# Fitting a nanobody to a Streptomyces lysidine synthase domain

The surface this nanobody covers lies where helices meet strands, a patch of hydrophobic side chains bordered by arginines. It belongs to a tRNA(Ile)-lysidine synthase substrate-binding domain-containing protein from Streptomyces. Every structure and outcome here comes from prediction, with no binding measured.

Target: MLPAAVRRRVLRRACVAAGSPPGSLFARHIEEVDRLVTDWHGQGTINLPGRVEVRRRCGNLVIRRRDEADAEH

Starting nanobody: QVQLVESGGGLVQPGGRLRLSCAASGFIFGILIWQWYRQSPGTERELVAAILASTGVADYGDSVKGRFTISRDNAKTTVYLEMNSLKPEDTATYYCSAIIGRSEYWGRGTQVTVSS

Predicted structure:
């Protein structure tokens, strides 16, 4: 088992807990989130299935679902 | 300068229990992830557990799942590893690690020895 596997499982579980459908959440999504942790360069918000956003703010990882504001037009 | 200091290691009998602590001090803007690693002589370093500081979501290596619990206290900038049902195979130096800012920090390690 690679050293990163536990970290990526933690990240995946947190994204699912925030509302991302497990069946739509693929390895490439978790790898992108993991880069906010391991390769931070000021990247913007990552949008995941289920209207879940992940961003790094003030040194913290913020994982949350966007509410109904997504429907504005 | 960020410094991580582990404590709580020692000698314990098989089936015993220990609680490790690791406190971060210095100029800290926020901790993303805490990790516990361990290494026995003649083996590679093994990831034991990880926890997201912001959410408390955790996961474990297969060899310790169900026996060890990682937790953190954000107010004290401290991570814990509660170790139950200890076995001689758990004998190792245990290292705390944290990702803070753009850097990964490591403690010096604390020895855990499980022996009769």
């Amino acid at each position: 088992m690679l050293p990163a596997a536990v970290r990526r499982r933690v990240l995946r579980r947190a994204c699912v807990a925030a509302g991302s459908p497990p069946g739509s959440l693929f390895a490439r999504h978790i790898e992108e989130v993991d880069r906010l942790v391991t390769d931070w360069h000021g990247q913007g918000t990552i949008n995941l299935p289920g209207r879940v956003e992940v961003r790094r703010r003030c040194g913290n990882l913020v994982i949350r679902r966007r509410d109904e504001a997504d429907a504005e037009h | 300068q960020v410094q991580l200091v582990e404590s709580g290691g020692g000698l314990v009998q098989p089936g015993g229990r220990l609680r490790l602590s690791c406190a971060a001090s210095g100029f800290i803007f926020g901790i993303l992830i805490w990790q516990w690693y361990r290494q026995s002589p003649g083996t590679e370093r093994e990831l034991v557990a990880a926890i997201l500081a912001s959410t408390g979501v955790a996961d474990y290596g297969d060899s310790v799942k169900g026996r060890f619990t990682i937790s953190r206290d954000n107010a004290k900038t401290t991570v814990y590893l509660e170790m139950n049902s200890l076995k001689p195979e758990d004998t190792a130096t245990y290292y705390c690690s944290a990702i803070i800012g753009r850097s990964e920090y490591w403690g010096r390690g604390t020895q855990v020895t499980v022996s009769s």

Numbering runs sequentially along each chain, without an antibody scheme. Mutations are always in the nanobody, and target residues are identified as such. Each design is made from, and compared with, the leading design so far, called the template.

## D59E

What happens when D59 in CDR2, salt-bridged to target R9, becomes the longer glutamate?

Computed binding stays about level, and the template stands. E59 bridges to both R9 and R13 of the target, but nanobody Y60 loses its backbone hydrogen bond to R9, so the changes may cancel.

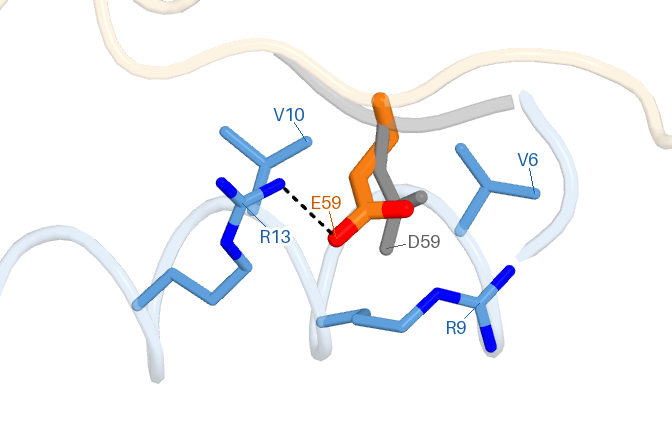
D59E near target R9 and R13, with the old side chain gray, the new one orange and target residues blue. Each close-up shows one of several predicted models, with close polar atoms joined by dashes; a bond that most other predictions lack is treated as absent in the text.

## V57F and A58V

In CDR2, V57 rests against target R13 and A14, and the backbone of A58 hydrogen-bonds to R13. What if both grow?

Computed binding goes down, and the pair is dropped. No reliable pose emerges. The extra bulk may crowd the helix, though either mutation could be responsible.

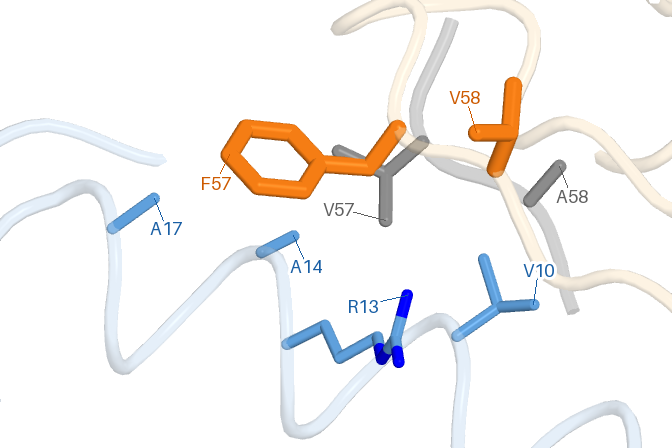
V57F and A58V beside target V10, R13, A14 and A17.

## L32Q and E104T

L32 in CDR1 contacts target V37, R56, N60 and L61, while E104 in CDR3 has no stable partner. How do glutamine and threonine fare?

Computed binding goes up, making this the template. Q32 holds no lasting contact and T104 only grazes target P3. The nanobody shifts, bringing its I31 against target V37, R56 and N60. That repacking may help, but neither mutation can be credited alone.

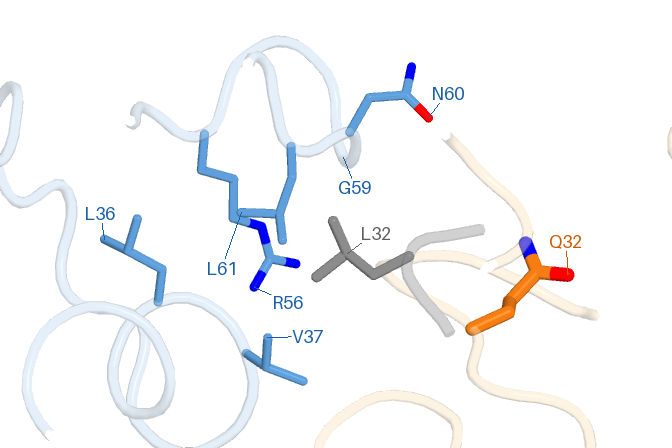
L32Q near target V37, R56, N60 and L61.

## I31M and S54A

I31 in CDR1 now lies against target V37, R56, N60 and L61, and S54 in CDR2 brushes the last two. What do methionine and alanine do?

Together they lower computed binding and are discarded. The model cannot place the nanobody with confidence, leaving open whether the lost branching or the lost hydroxyl matters.

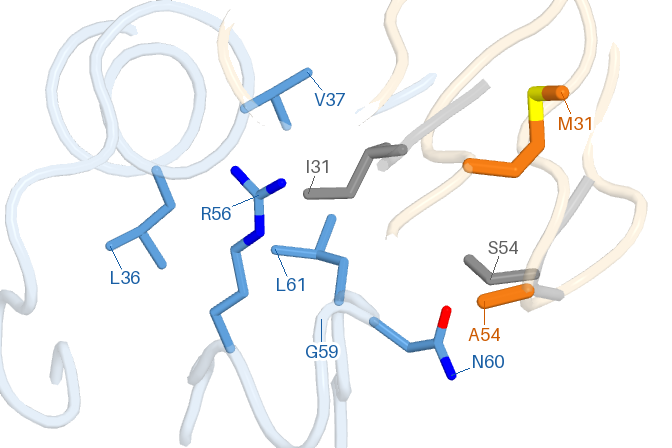
I31M and S54A near target V37, R56, N60 and L61.

## I31W

What if I31 alone, on that same patch, becomes tryptophan?

Down goes computed binding, so isoleucine stays. The pose is uncertain, and the patch may suit a compact, branched side chain in this arrangement.

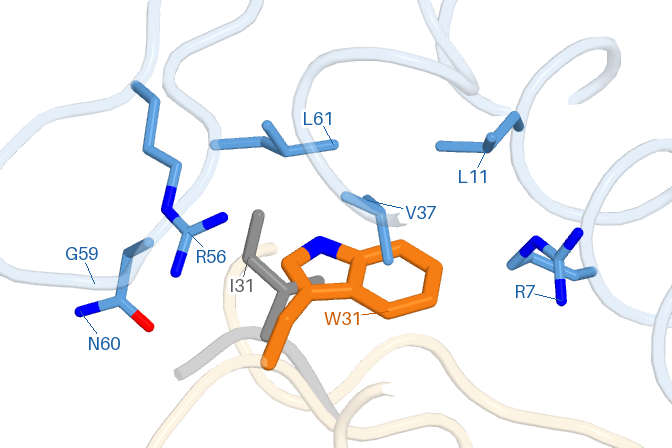
I31W among target V37, R56, N60 and L61.

## S54K

How does lysine fare in place of S54, which lightly touches target N60 and L61?

Computed binding falls sharply, and serine is kept. No dependable pose is found. A long, positive side chain plausibly fits poorly so close to the strand of an arginine-rich target.

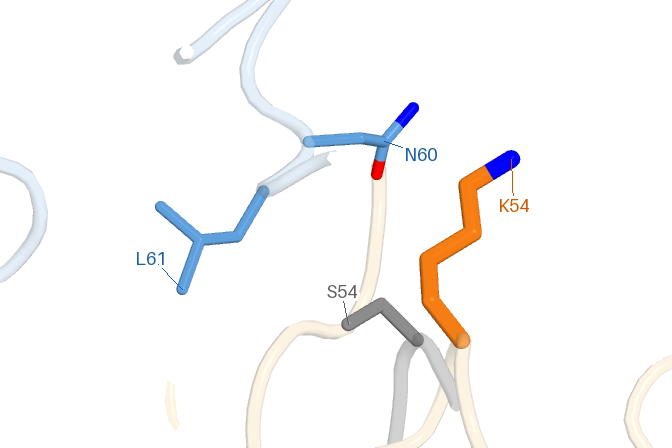
S54K beside target N60 and L61.

## I33F

I33 in CDR1 leans on target R7. What does an aromatic ring do here?

Computed binding goes up by a large margin, and this becomes the template. F33 reaches target L2, R7, V10, L11 and V37, apparently filling a hydrophobic hollow. The pose shifts: I31 leaves target V37, R56 and N60, while Q32 picks up V37. Nanobody Q35 settles against target L2, whose backbone now hydrogen-bonds to framework Y37.

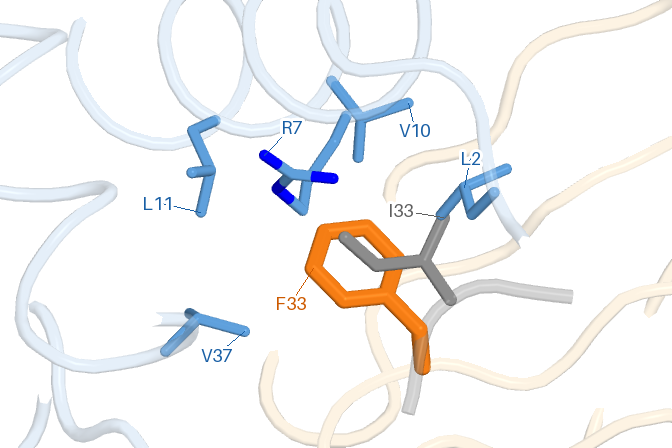
I33F among target L2, R7, V10, L11 and V37.

## I99F

What about phenylalanine for I99 in CDR3, which now contacts target L2?

Computed binding hardly moves, and the template is unchanged. F99 finds no partner beyond that leucine. Nanobody Y37 loses its hydrogen bonds to the target's M1 and L2 backbone, suggesting these alone are not decisive.

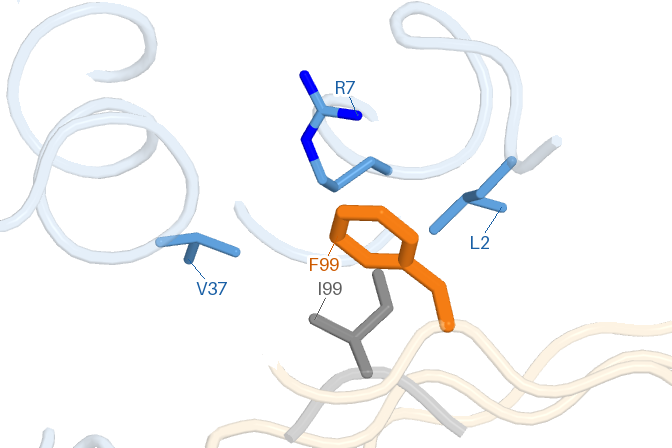
I99F near target L2, R7 and V37.

## G101A

G101 in CDR3 skims target V37 and R56. Does adding a methyl group matter?

Computed binding is essentially the same, so glycine remains. A101 makes the same faint contacts, and its methyl seems to find nothing to fill.

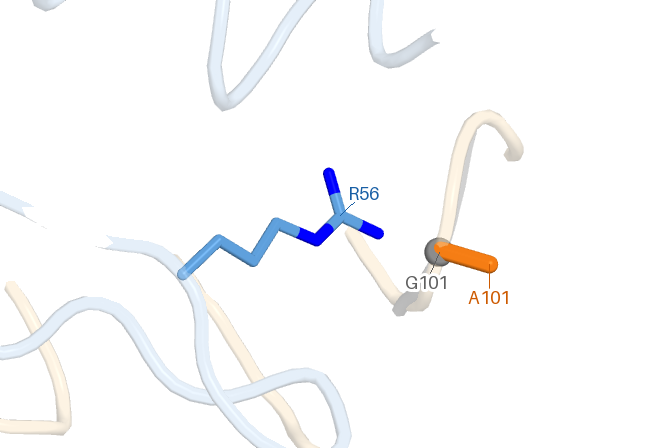
G101A beside target R56.

## F33L

What if F33, touching target L2, R7, V10, L11 and V37, becomes leucine?

The result is a steep drop in computed binding, and F33 stays. Like the original isoleucine, L33 reaches only target R7, and nanobody Q35 and Y37 let go of the target's N-terminus. Hydrophobicity alone seems insufficient without the ring's breadth.

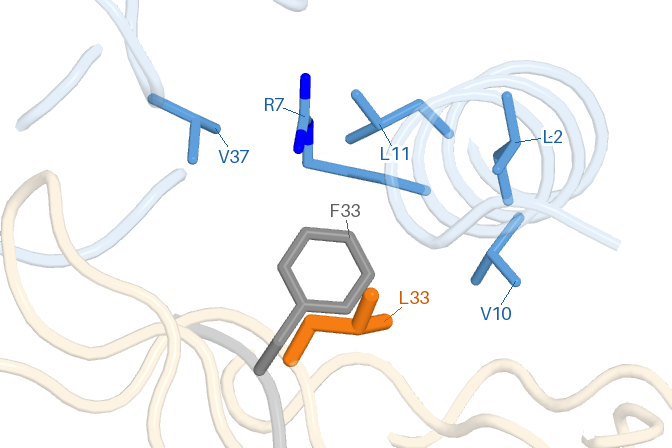
F33L among target L2, R7, V10, L11 and V37.

## A53V

A53 in CDR2 has no consistent contact with the target. What does valine change?

Computed binding goes down, and the mutation is set aside. V53 also stays clear of the target, while nanobody L52 gains target V10. These contacts do not explain the decline.

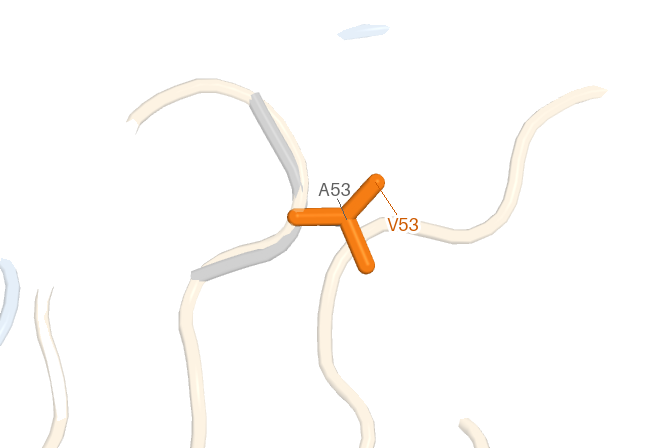
A53V, with no target residue near enough to draw.

## G101Y and R102Y

In CDR3, G101 grazes target V37 and R56, and R102 hydrogen-bonds to the backbone of target W40. How do two tyrosines fare?

The pair takes computed binding down and is not kept. Yet Y101 rests on target R56, and Y102 retains the W40 bond while also lying against that residue. The loop may pay for its bulk in strain, though the contacts show no cause.

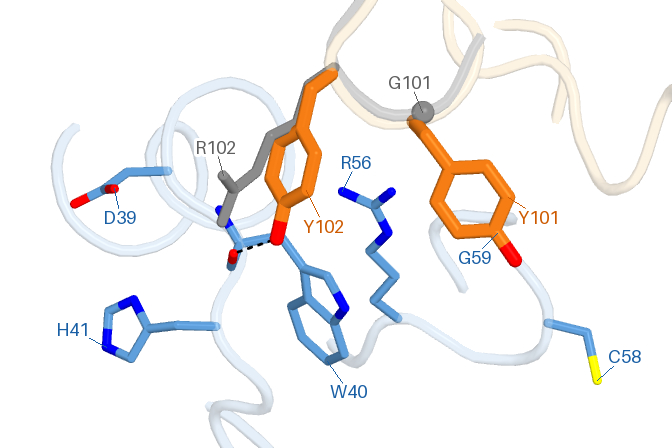
G101Y and R102Y near target W40 and R56.

## L52I

L52 in CDR2 sits against target L11. What happens with its isomer, isoleucine?

Computed binding goes far down, so leucine is retained. I52 touches target V10 as well as L11, but nanobody Q32 loses target V37, and Y37 loses its bonds to the target's N-terminus. Branching nearer the backbone may unseat the surrounding interface.

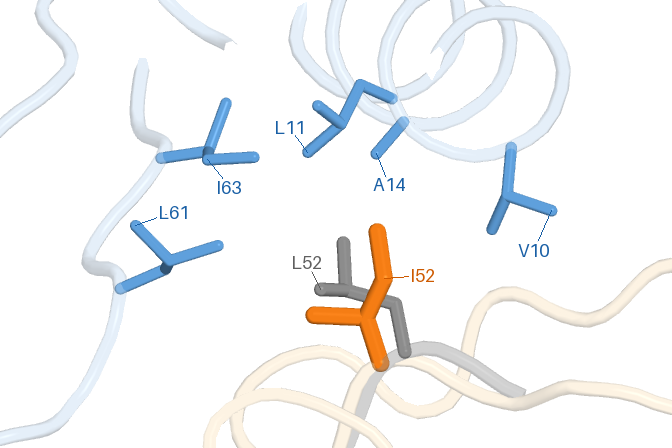
L52I near target V10, L11, A14, L61 and I63.

## F33P and D59N

F33 occupies the hollow around target L2, R7, V10, L11 and V37, while D59 touches target V6 and forms salt bridges with R9 and R13. What follows from proline and asparagine?

Computed binding plunges, and neither is adopted. There is no trustworthy pose. Losing the ring is probably costly, given F33L, but the cost of losing the charge cannot be separated out.

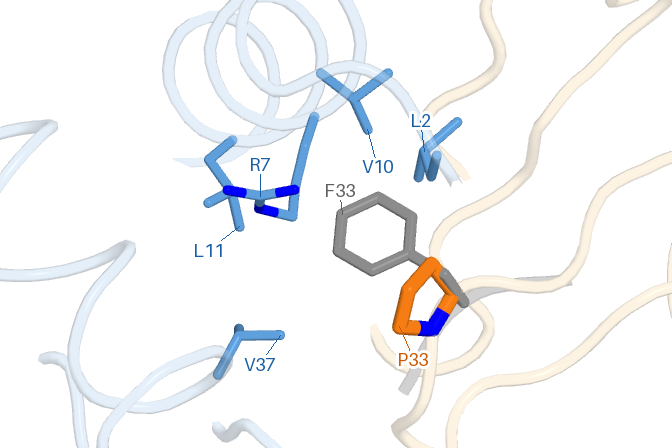
F33P, laid onto the template's pose, near target L2, R7, V10, L11 and V37.

## R102G

What if R102, hydrogen-bonded to the backbone of target W40, loses its side chain?

Computed binding rises strongly, giving a new template. G102 merely brushes target V37 and R56, and nanobody F33 loses V37, so contacts do not account for the gain. Glycine may relax CDR3, or removing a positive charge near target arginines may help.

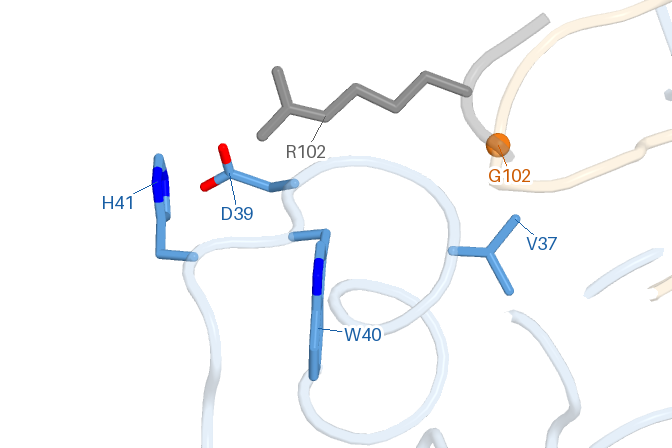
R102G near target V37, D39, W40 and H41.

## Q35L

Q35 in CDR1 contacts target L2. How does a nonpolar leucine compare?

With it, computed binding goes down, and glutamine stays. L35 still meets target L2, but nanobody A50 no longer does. Glutamine's length and unbranched stem may leave that leucine better seated.

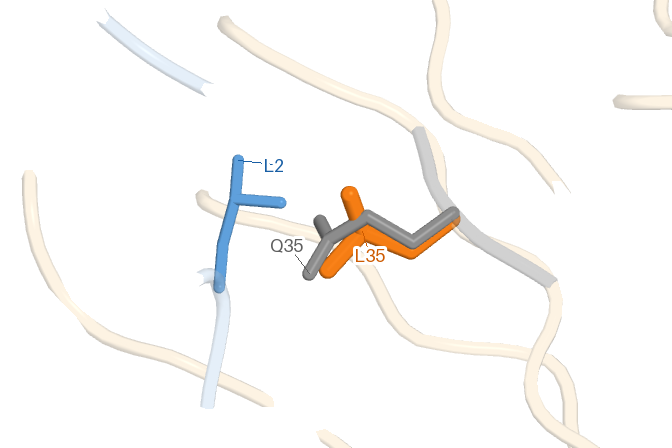
Q35L beside target L2.

## V57A

V57 lies along target V10, R13 and A14. What if it shrinks to alanine?

There is little change in computed binding, and the template holds. A57 keeps target R13 and A14 but loses V10. New contacts elsewhere, including nanobody F29 with target C58 and T55 with target I63, may compensate.

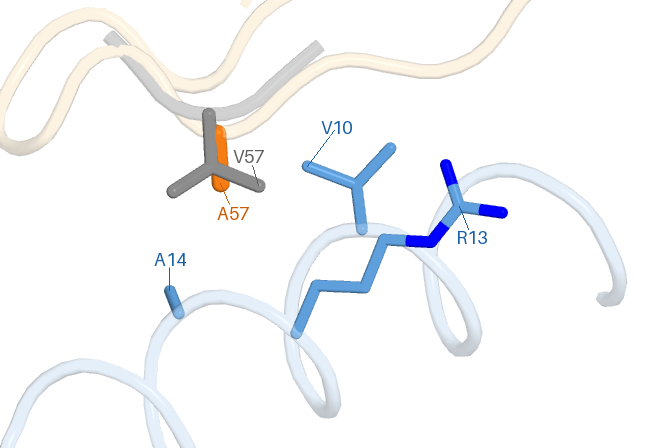
V57A beside target V10, R13 and A14.

## G30N and Q35N

In CDR1, G30 lightly touches target C58, G59 and N60, and Q35 contacts target L2. What do two asparagines do?

Computed binding goes down heavily, and both are dropped. N30 hydrogen-bonds to the target's C58 backbone and meets G59 and N60, and N35 keeps L2. However, nanobody G101 loses its backbone bond to target R56. Either lost glycine flexibility or the shorter amide could be to blame.

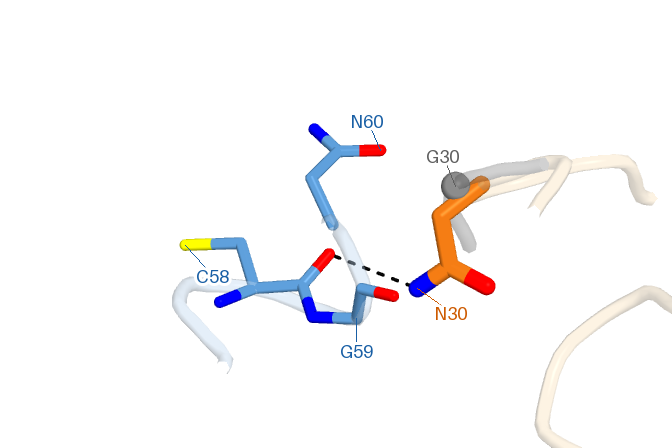
G30N beside target C58, G59 and N60.

## What this target wants

The best design is the template produced by R102G, which also carries L32Q, I33F and E104T. Its computed binding is far above the start's, and its interface is predicted with confidence.

Final nanobody: QVQLVESGGGLVQPGGRLRLSCAASGFIFGIQFWQWYRQSPGTERELVAAILASTGVADYGDSVKGRFTISRDNAKTTVYLEMNSLKPEDTATYYCSAIIGGSTYWGRGTQVTVSS

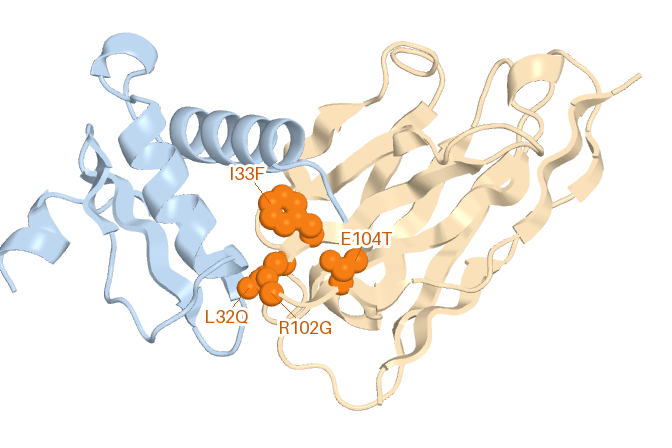
The final complex, with the target pale blue, the nanobody pale orange and side chains that differ from the start as orange spheres.

The predictions favor a hydrophobic center, with phenylalanine at nanobody position 33 spanning target L2, R7, V10 and L11, and leucine at 52 against L11. Target L2 is further enclosed by nanobody Q35, L47, A50 and I99. Glutamine is preferred at 35, while 99 accepts isoleucine or phenylalanine.

Around this center they favor an acidic residue at 59, facing target R9 and R13, and valine or alanine at 57. Nanobody Q32, Y37 and S54 hydrogen-bond to the target's backbone, and the backbones of A58 and G101 bond to target R13 and R56. In CDR3, the model prefers glycine at 102 and accepts glycine or alanine at 101.

The predictions argue against aliphatic residues at 33, isoleucine at 52, valine at 53, lysine at 54 and paired bulky replacements at 57 and 58 or at 101 and 102. Added contacts are a poor guide by themselves, since several designs gain them while computed binding goes down.